Mutating a nanobody against an alkyl hydroperoxide reductase subunit C family protein

The target is an alkyl hydroperoxide reductase subunit C/thiol specific antioxidant domain-containing protein from Gammaproteobacteria.

Target sequence: MIRLFVIATVLWLAAFSCHGQEKVEYKTYVEVGQTLPMTVFGDIQGLQIVLTDSSNNKLLVLFATWCHDSQRAMKAIMASHLATQTNIDIIGIGREESVESLKNFAAEYQLNFPLVADTDRSIYAQFANAGVPRLILIDGNNTIVKTIIAENEQPLAQVQWH

Starting nanobody, numbered sequentially along the chain: QVQLVESGGGLVQAGGSLRLSCVVSGSVSNVKAMGWYRQAPGKQRELVAAITIGGITNYVDSVKGRFTISKDNAKKTVYLQMNSLKPEDTADYFCNLKPKYNRAGSVWGQGTQVTVSS

Here is the predicted structure of the unmutated complex.
Amino acid sequence: MIRLFVIATVLWLAAFSCHGQEKVEYKTYVEVGQTLPMTVFGDIQGLQIVLTDSSNNKLLVLFATWCHDSQRAMKAIMASHLATQTNIDIIGIGREESVESLKNFAAEYQLNFPLVADTDRSIYAQFANAGVPRLILIDGNNTIVKTIIAENEQPLAQVQWH
Amino acid sequence: QVQLVESGGGLVQAGGSLRLSCVVSGSVSNVKAMGWYRQAPGKQRELVAAITIGGITNYVDSVKGRFTISKDNAKKTVYLQMNSLKPEDTADYFCNLKPKYNRAGSVWGQGTQVTVSS
Repeated sequence: MIRLFVIATVLWLAAFSCHGQEKVEYKTYVEVGQTLPMTVFGDIQGLQIVLTDSSNNKLLVLFATWCHDSQRAMKAIMASHLATQTNIDIIGIGREESVESLKNFAAEYQLNFPLVADTDRSIYAQFANAGVPRLILIDGNNTIVKTIIAENEQPLAQVQWH
Repeated sequence: QVQLVESGGGLVQAGGSLRLSCVVSGSVSNVKAMGWYRQAPGKQRELVAAITIGGITNYVDSVKGRFTISKDNAKKTVYLQMNSLKPEDTADYFCNLKPKYNRAGSVWGQGTQVTVSS
């Protein structure tokens, strides 16, 4: 009598979430009409970014490379007019990211704007408690115009400075 | 020092085609995008088409399906293929290079005139 053991393979669906396994109530520490709490950044190439030197509108993207919603937002930016627009400054802030992880991410997504390694989370913590991606819209006077929790399939739907 | 030189403009009948070229000279680094802008008499300069280093393109709605931007990295050249030309496309066409870091400012070519007769 040959006993056949059938091994059932269970497919584990790993859902990667930008929040981990527990939900935290999102808080935003900046408000529309407020000036930016920080205007000078060092990027992953070792170059300084000074937002107050530019009168362009700005898009600040707070993200994590491992976050699917962040990846979707970055793809959407690069597929949009924002990727080629000369009168908008885009800066990505990698929450708890290394320079190396951000360099790899920029190459993979063919990003064409500066990235900042916020390795100790100190930059992100000035804007929010949790959740990525976050989009912060800033006018030419470095005043916050809009904040967006961009966790949906159309992360750029509300990206308008007027 | 980066310089942009346009060529390929001229007079063409409505429904005709032109191909503009923009040759980049000098050392080029940290580029966000290159593009074509146009300015008709009495109008502001407007974006026509743009292309990123990775080949992502964008167009103003009035030229979609008629104009194609492309690049040849080996020749350091950006092209604008203009098909089905209309009198409304009559303008001075300028090549632009947008650096990744806005402190450097954009680089502009001298322009090339396109005239579409009806």

All structures and binding effects here are computed rather than measured, so they may be mistaken.

1. N58->R + Y101->G. Binder N58, in CDR2, lies against target H81 and T84 and hydrogen bonds to T84. Binder Y101, in CDR3, hydrogen bonds to target D43 and covers L47, I49 and P114. The predicted interaction with the target suffers. The mutant has no reliable bound position. Glycine gives up the ring over a nonpolar patch and arginine may crowd the target helix, but the effects cannot be separated.

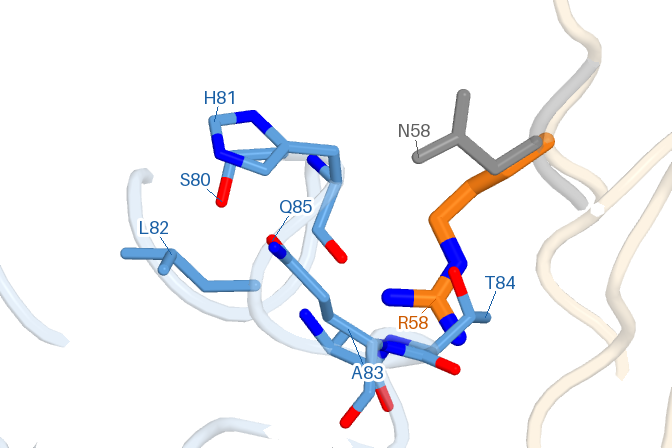
N58->R overlaid on the earlier pose near target H81 and T84, with the old side chain gray, the new one orange and target residues blue. Dashes in these pictures mark polar contacts in a single prediction; the text follows the consensus of the predictions, so the two can differ.

2. N58->T. This changes only the asparagine that meets target H81 and T84. The mutation is expected to impair binding. Its placement is uncertain, but the shorter, branched threonine may be unable to reproduce the hydrogen bond to T84.

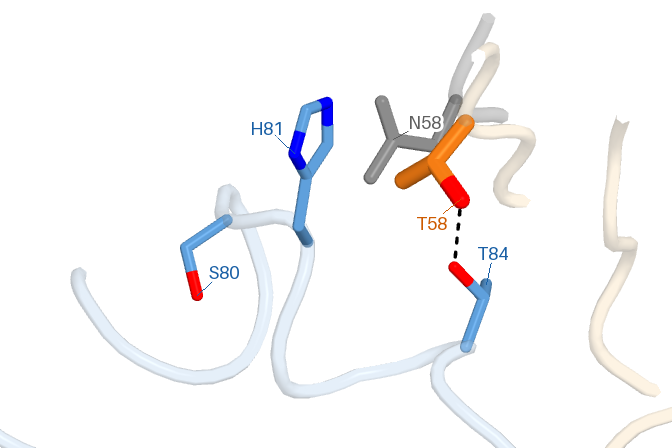
N58->T beside target S80, H81 and T84.

3. Y101->K. The tyrosine spans target D43 and the L47, I49 and P114 patch. Relative to the best design so far, still the starting sequence, lysine is predicted to be detrimental. No clear binding mode emerges. Lysine could in principle pair with D43, so the result suggests that charge cannot stand in for the broad aromatic ring.

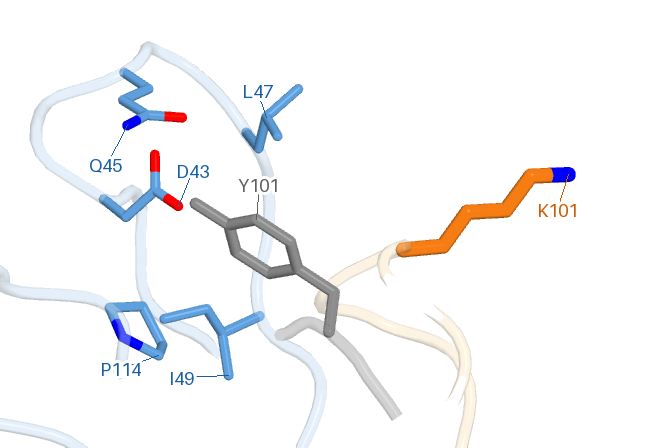
Y101->K among target D43, L47, I49 and P114.

4. N30->M + Y101->R. Binder N30, in CDR1, only grazes target L47, while Y101 sits on the patch around it. The modelled interaction suffers. The new contacts are unresolved. Losing the tyrosine is a plausible cause, although methionine may contribute.

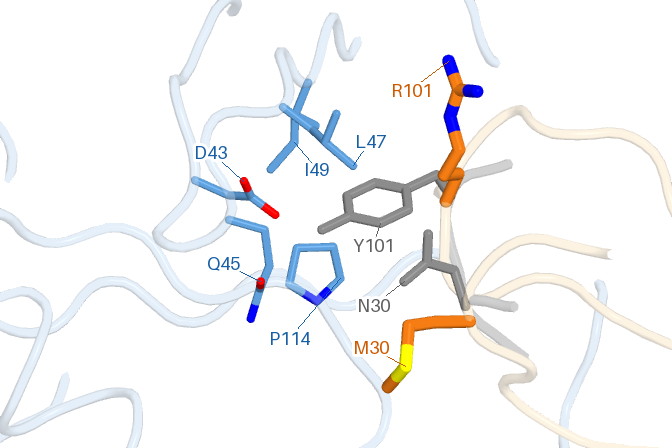
N30->M + Y101->R overlaid on the earlier pose near target D43, Q45 and L47.

5. T52->V. This CDR2 threonine lightly brushes target A83, T84 and N112. Valine is predicted to weaken binding. The complex is poorly defined, and such faint original contacts do not explain why. Since valine has nearly the same shape, the hydroxyl may matter to the loop or its solvation.

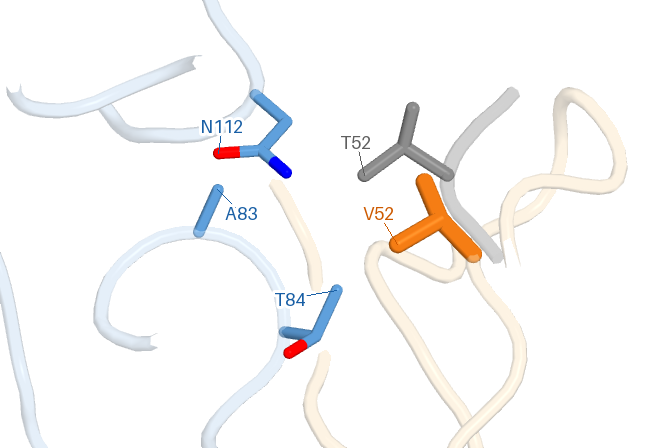
T52->V beside target A83, T84 and N112.

6. A33->G. The methyl group of this CDR1 alanine rests on target T84. Compared with the best design so far, glycine is expected to be detrimental. There is no dependable model of the new interface, but removing the methyl presumably sacrifices packing and loosens the backbone.

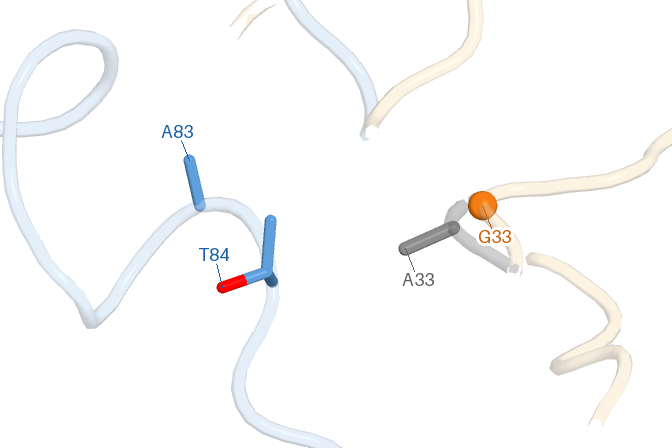
A33->G overlaid on the earlier pose beside target A83 and T84.

7. K100->M + R103->K. In CDR3, K100 lies across target N112, F113 and P114, and R103 just reaches target D53. The predicted interaction benefits greatly, and both mutations are carried forward. M100 and K103 keep the same partners, while binder N30 gains a hydrogen bond to target Q45. Methionine may suit the largely nonpolar F113 and P114 surface because it packs like lysine without burying a charge. Neither mutation is tested alone, so the credit stays with the pair.

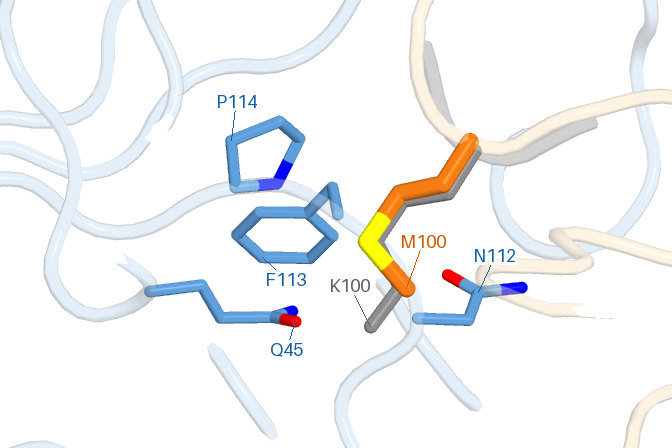
K100->M with target Q45, N112, F113 and P114.

8. N30->W + Y101->R. Both binder residues now hydrogen bond to target Q45, and Y101 retains its bond to target D43 and its nonpolar contacts. The pair is predicted to impair binding severely. No trustworthy pose results. Arginine may again be a poor replacement for the ring, and tryptophan puts considerable bulk in place of a small polar group.

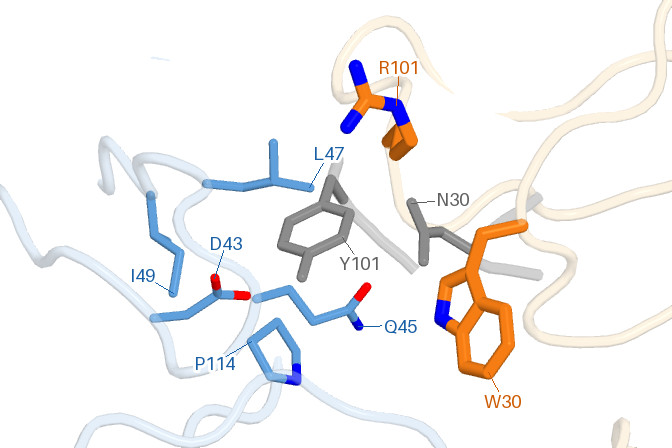
N30->W + Y101->R overlaid on the earlier pose near target D43, Q45 and L47.

9. N30->D. The asparagine being replaced hydrogen bonds to target Q45. Against the best design so far, aspartate is expected to be very detrimental. Its contacts cannot be assigned. The size hardly changes, which points to the added negative charge or the loss of the amide's hydrogen bond donor.

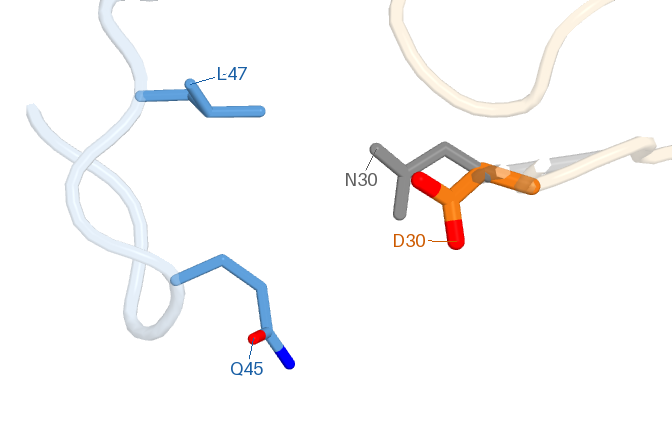
N30->D beside target Q45 and L47.

10. K98->R. This CDR3 lysine leans on target T86 and hydrogen bonds to its backbone. The computed interaction suffers badly. The mutant finds no convincing position on the target. With the charge preserved, the wider guanidinium group may simply fit poorly against this target loop.

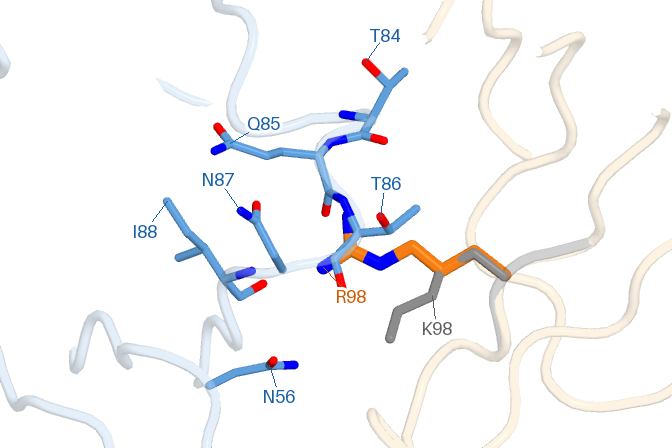
K98->R overlaid on the earlier pose near target Q85, T86 and N87.

11. A50->Y + N102->G. Binder A50, in CDR2, contacts target T84, and binder N102, in CDR3, touches and hydrogen bonds to target D89. Together the mutations are expected to weaken binding a great deal. The bound arrangement is uncertain. Tyrosine could be too large beside T84 and glycine removes the side chain that meets D89, so either could be responsible.

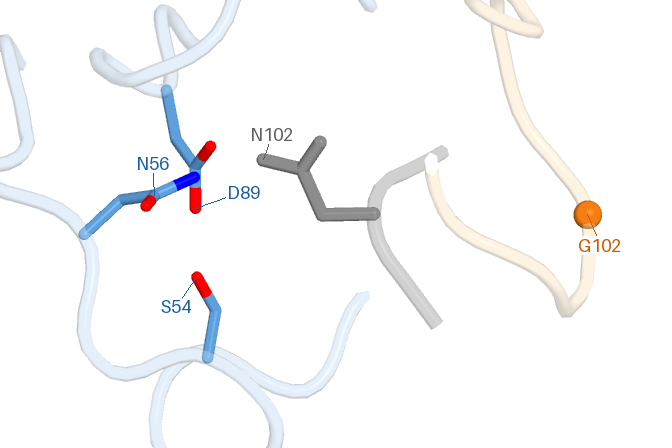
N102->G overlaid on the earlier pose near target S54, N56 and D89.

12. A33->L. The alanine sits against target T84. Relative to the best design so far, leucine is predicted to be beneficial, and it is kept. L33 still meets T84, although binder N30 loses its hydrogen bond to target Q45 and binder K32 loses those to the backbone of target Q85 and I88. Taken with the glycine result, this suggests that fuller nonpolar packing here is worth more than those bonds.

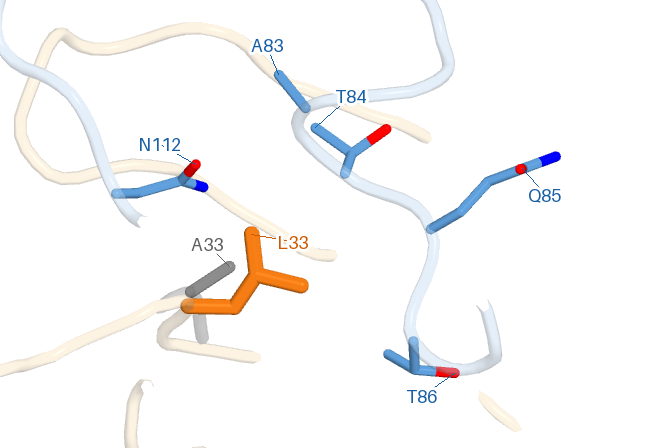
A33->L with target A83, T84, Q85, T86 and N112.

13. Y101->K. In the design carrying L33, M100 and K103, the tyrosine still bonds to target D43 and covers L47, I49 and P114. The predicted interaction suffers heavily. As before, the lysine mutant cannot be placed reliably, so the gains elsewhere apparently do not make the tyrosine dispensable.

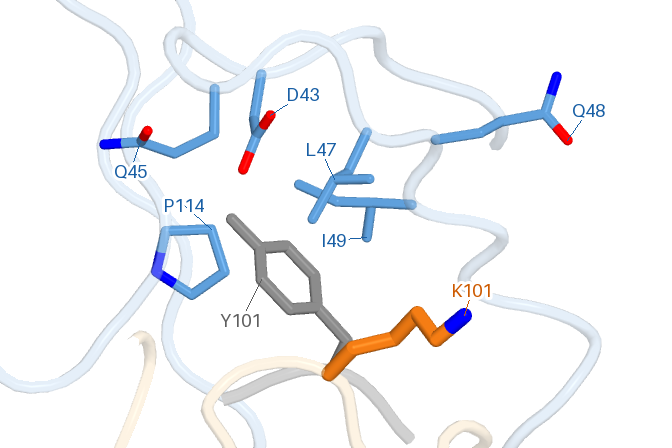
Y101->K overlaid on the earlier pose among target D43, L47, I49 and P114.

14. K32->N + M100->W. The backbone of binder K32 hydrogen bonds to target N112, and M100 rests on target N112, F113 and P114. This combination is predicted to cause a large loss of binding. No well-defined complex is found. A backbone bond could survive a side-chain swap, making the bulky, rigid tryptophan a reasonable suspect, but N32 is not cleared.

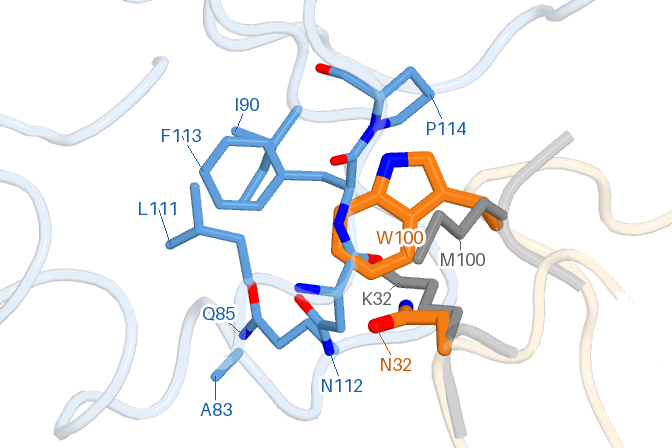
K32->N + M100->W overlaid on the earlier pose near target Q85, N112, F113 and P114.

15. M100->N. Only the methionine on target N112, F113 and P114 changes. Compared with the best design so far, asparagine is expected to be highly detrimental. Its contacts are unclear, but a short polar side chain presumably covers this surface poorly and is costly to strip of water.

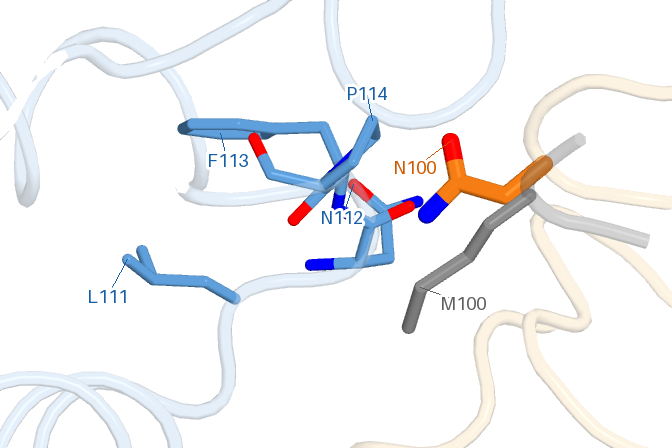
M100->N beside target L111, N112, F113 and P114.

16. I56->S + M100->H. Binder I56, in CDR2, skims target M78 and T84, while M100 covers the target loop from N112 to P114. The modelled interaction suffers greatly. The pose is again unreliable. A polar histidine doing poorly would agree with the asparagine result, though serine also removes nonpolar surface near the target helix.

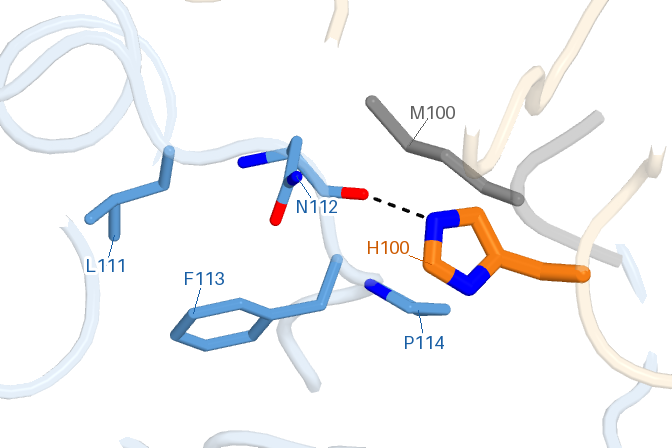
M100->H beside target L111, N112, F113 and P114.

17. A104->I. This CDR3 alanine has no consistent contact with the target. Isoleucine is predicted to improve binding, and it is carried forward. I104 makes glancing contact with target L47, and binder K103 gains a hydrogen bond to the backbone of target Q48. The branched side chain may extend the nonpolar contact a little or steady the loop so that its neighbour can bond.

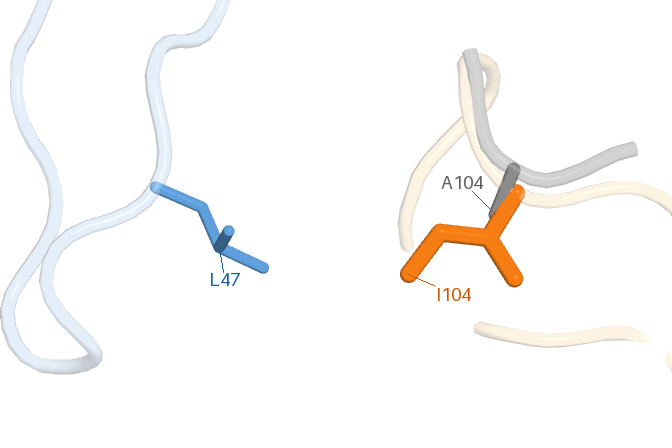
A104->I beside target L47.

18. T52->I. The threonine now rests against target A83. Relative to the best design so far, isoleucine is expected to be detrimental. I52 contacts both A83 and T84, and binder L33 additionally reaches target T86, so the contacts do not explain the decline. As with valine, the missing hydroxyl is a possible cause.

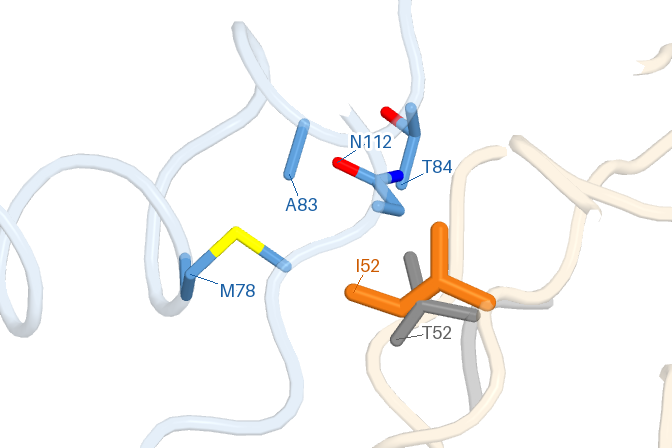
T52->I with target M78, A83, T84 and N112.

The best design overall carries A33->L + K100->M + R103->K + A104->I. It is predicted to bind far better than the starting nanobody, with a confidently modelled interface.

Final sequence: QVQLVESGGGLVQAGGSLRLSCVVSGSVSNVKLMGWYRQAPGKQRELVAAITIGGITNYVDSVKGRFTISKDNAKKTVYLQMNSLKPEDTADYFCNLKPMYNKIGSVWGQGTQVTVSS

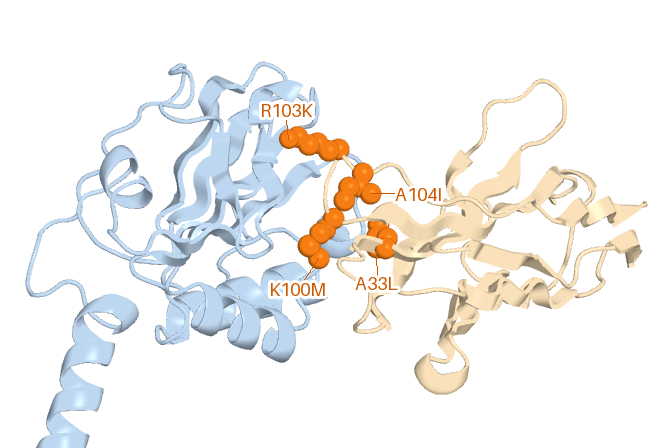
The whole final complex, with the target pale blue, the binder pale orange and side chains that differ from the start shown as orange spheres.

The predictions favor a binder that covers two regions of this target. On the surface formed by target L47, I49, F113 and P114, they favor a CDR3 with tyrosine at 101, whose ring provides packing while it hydrogen bonds to target D43. Beside it belong a flexible nonpolar side chain at 100, such as methionine, and isoleucine rather than alanine at 104. On the target helix around A83 and T84, they favor leucine-sized nonpolar bulk at binder position 33, flanked by the small polar T52 and N58.

Around these regions, the preferred model has binder K98 against target T86, binder N102 bonded to target D89, binder K103 bonded to the backbone of target Q48, and the binder K32 backbone bonded to target N112.

The predictions argue against trading the binder's Y101 for a positive charge, putting a short polar residue at 100, or using aspartate at 30, glycine at 33, threonine at 58 or arginine at 98. Added hydrophobicity is expected to help only in particular places: it is favored at 33 and 104, while at 52 both valine and isoleucine lose to threonine.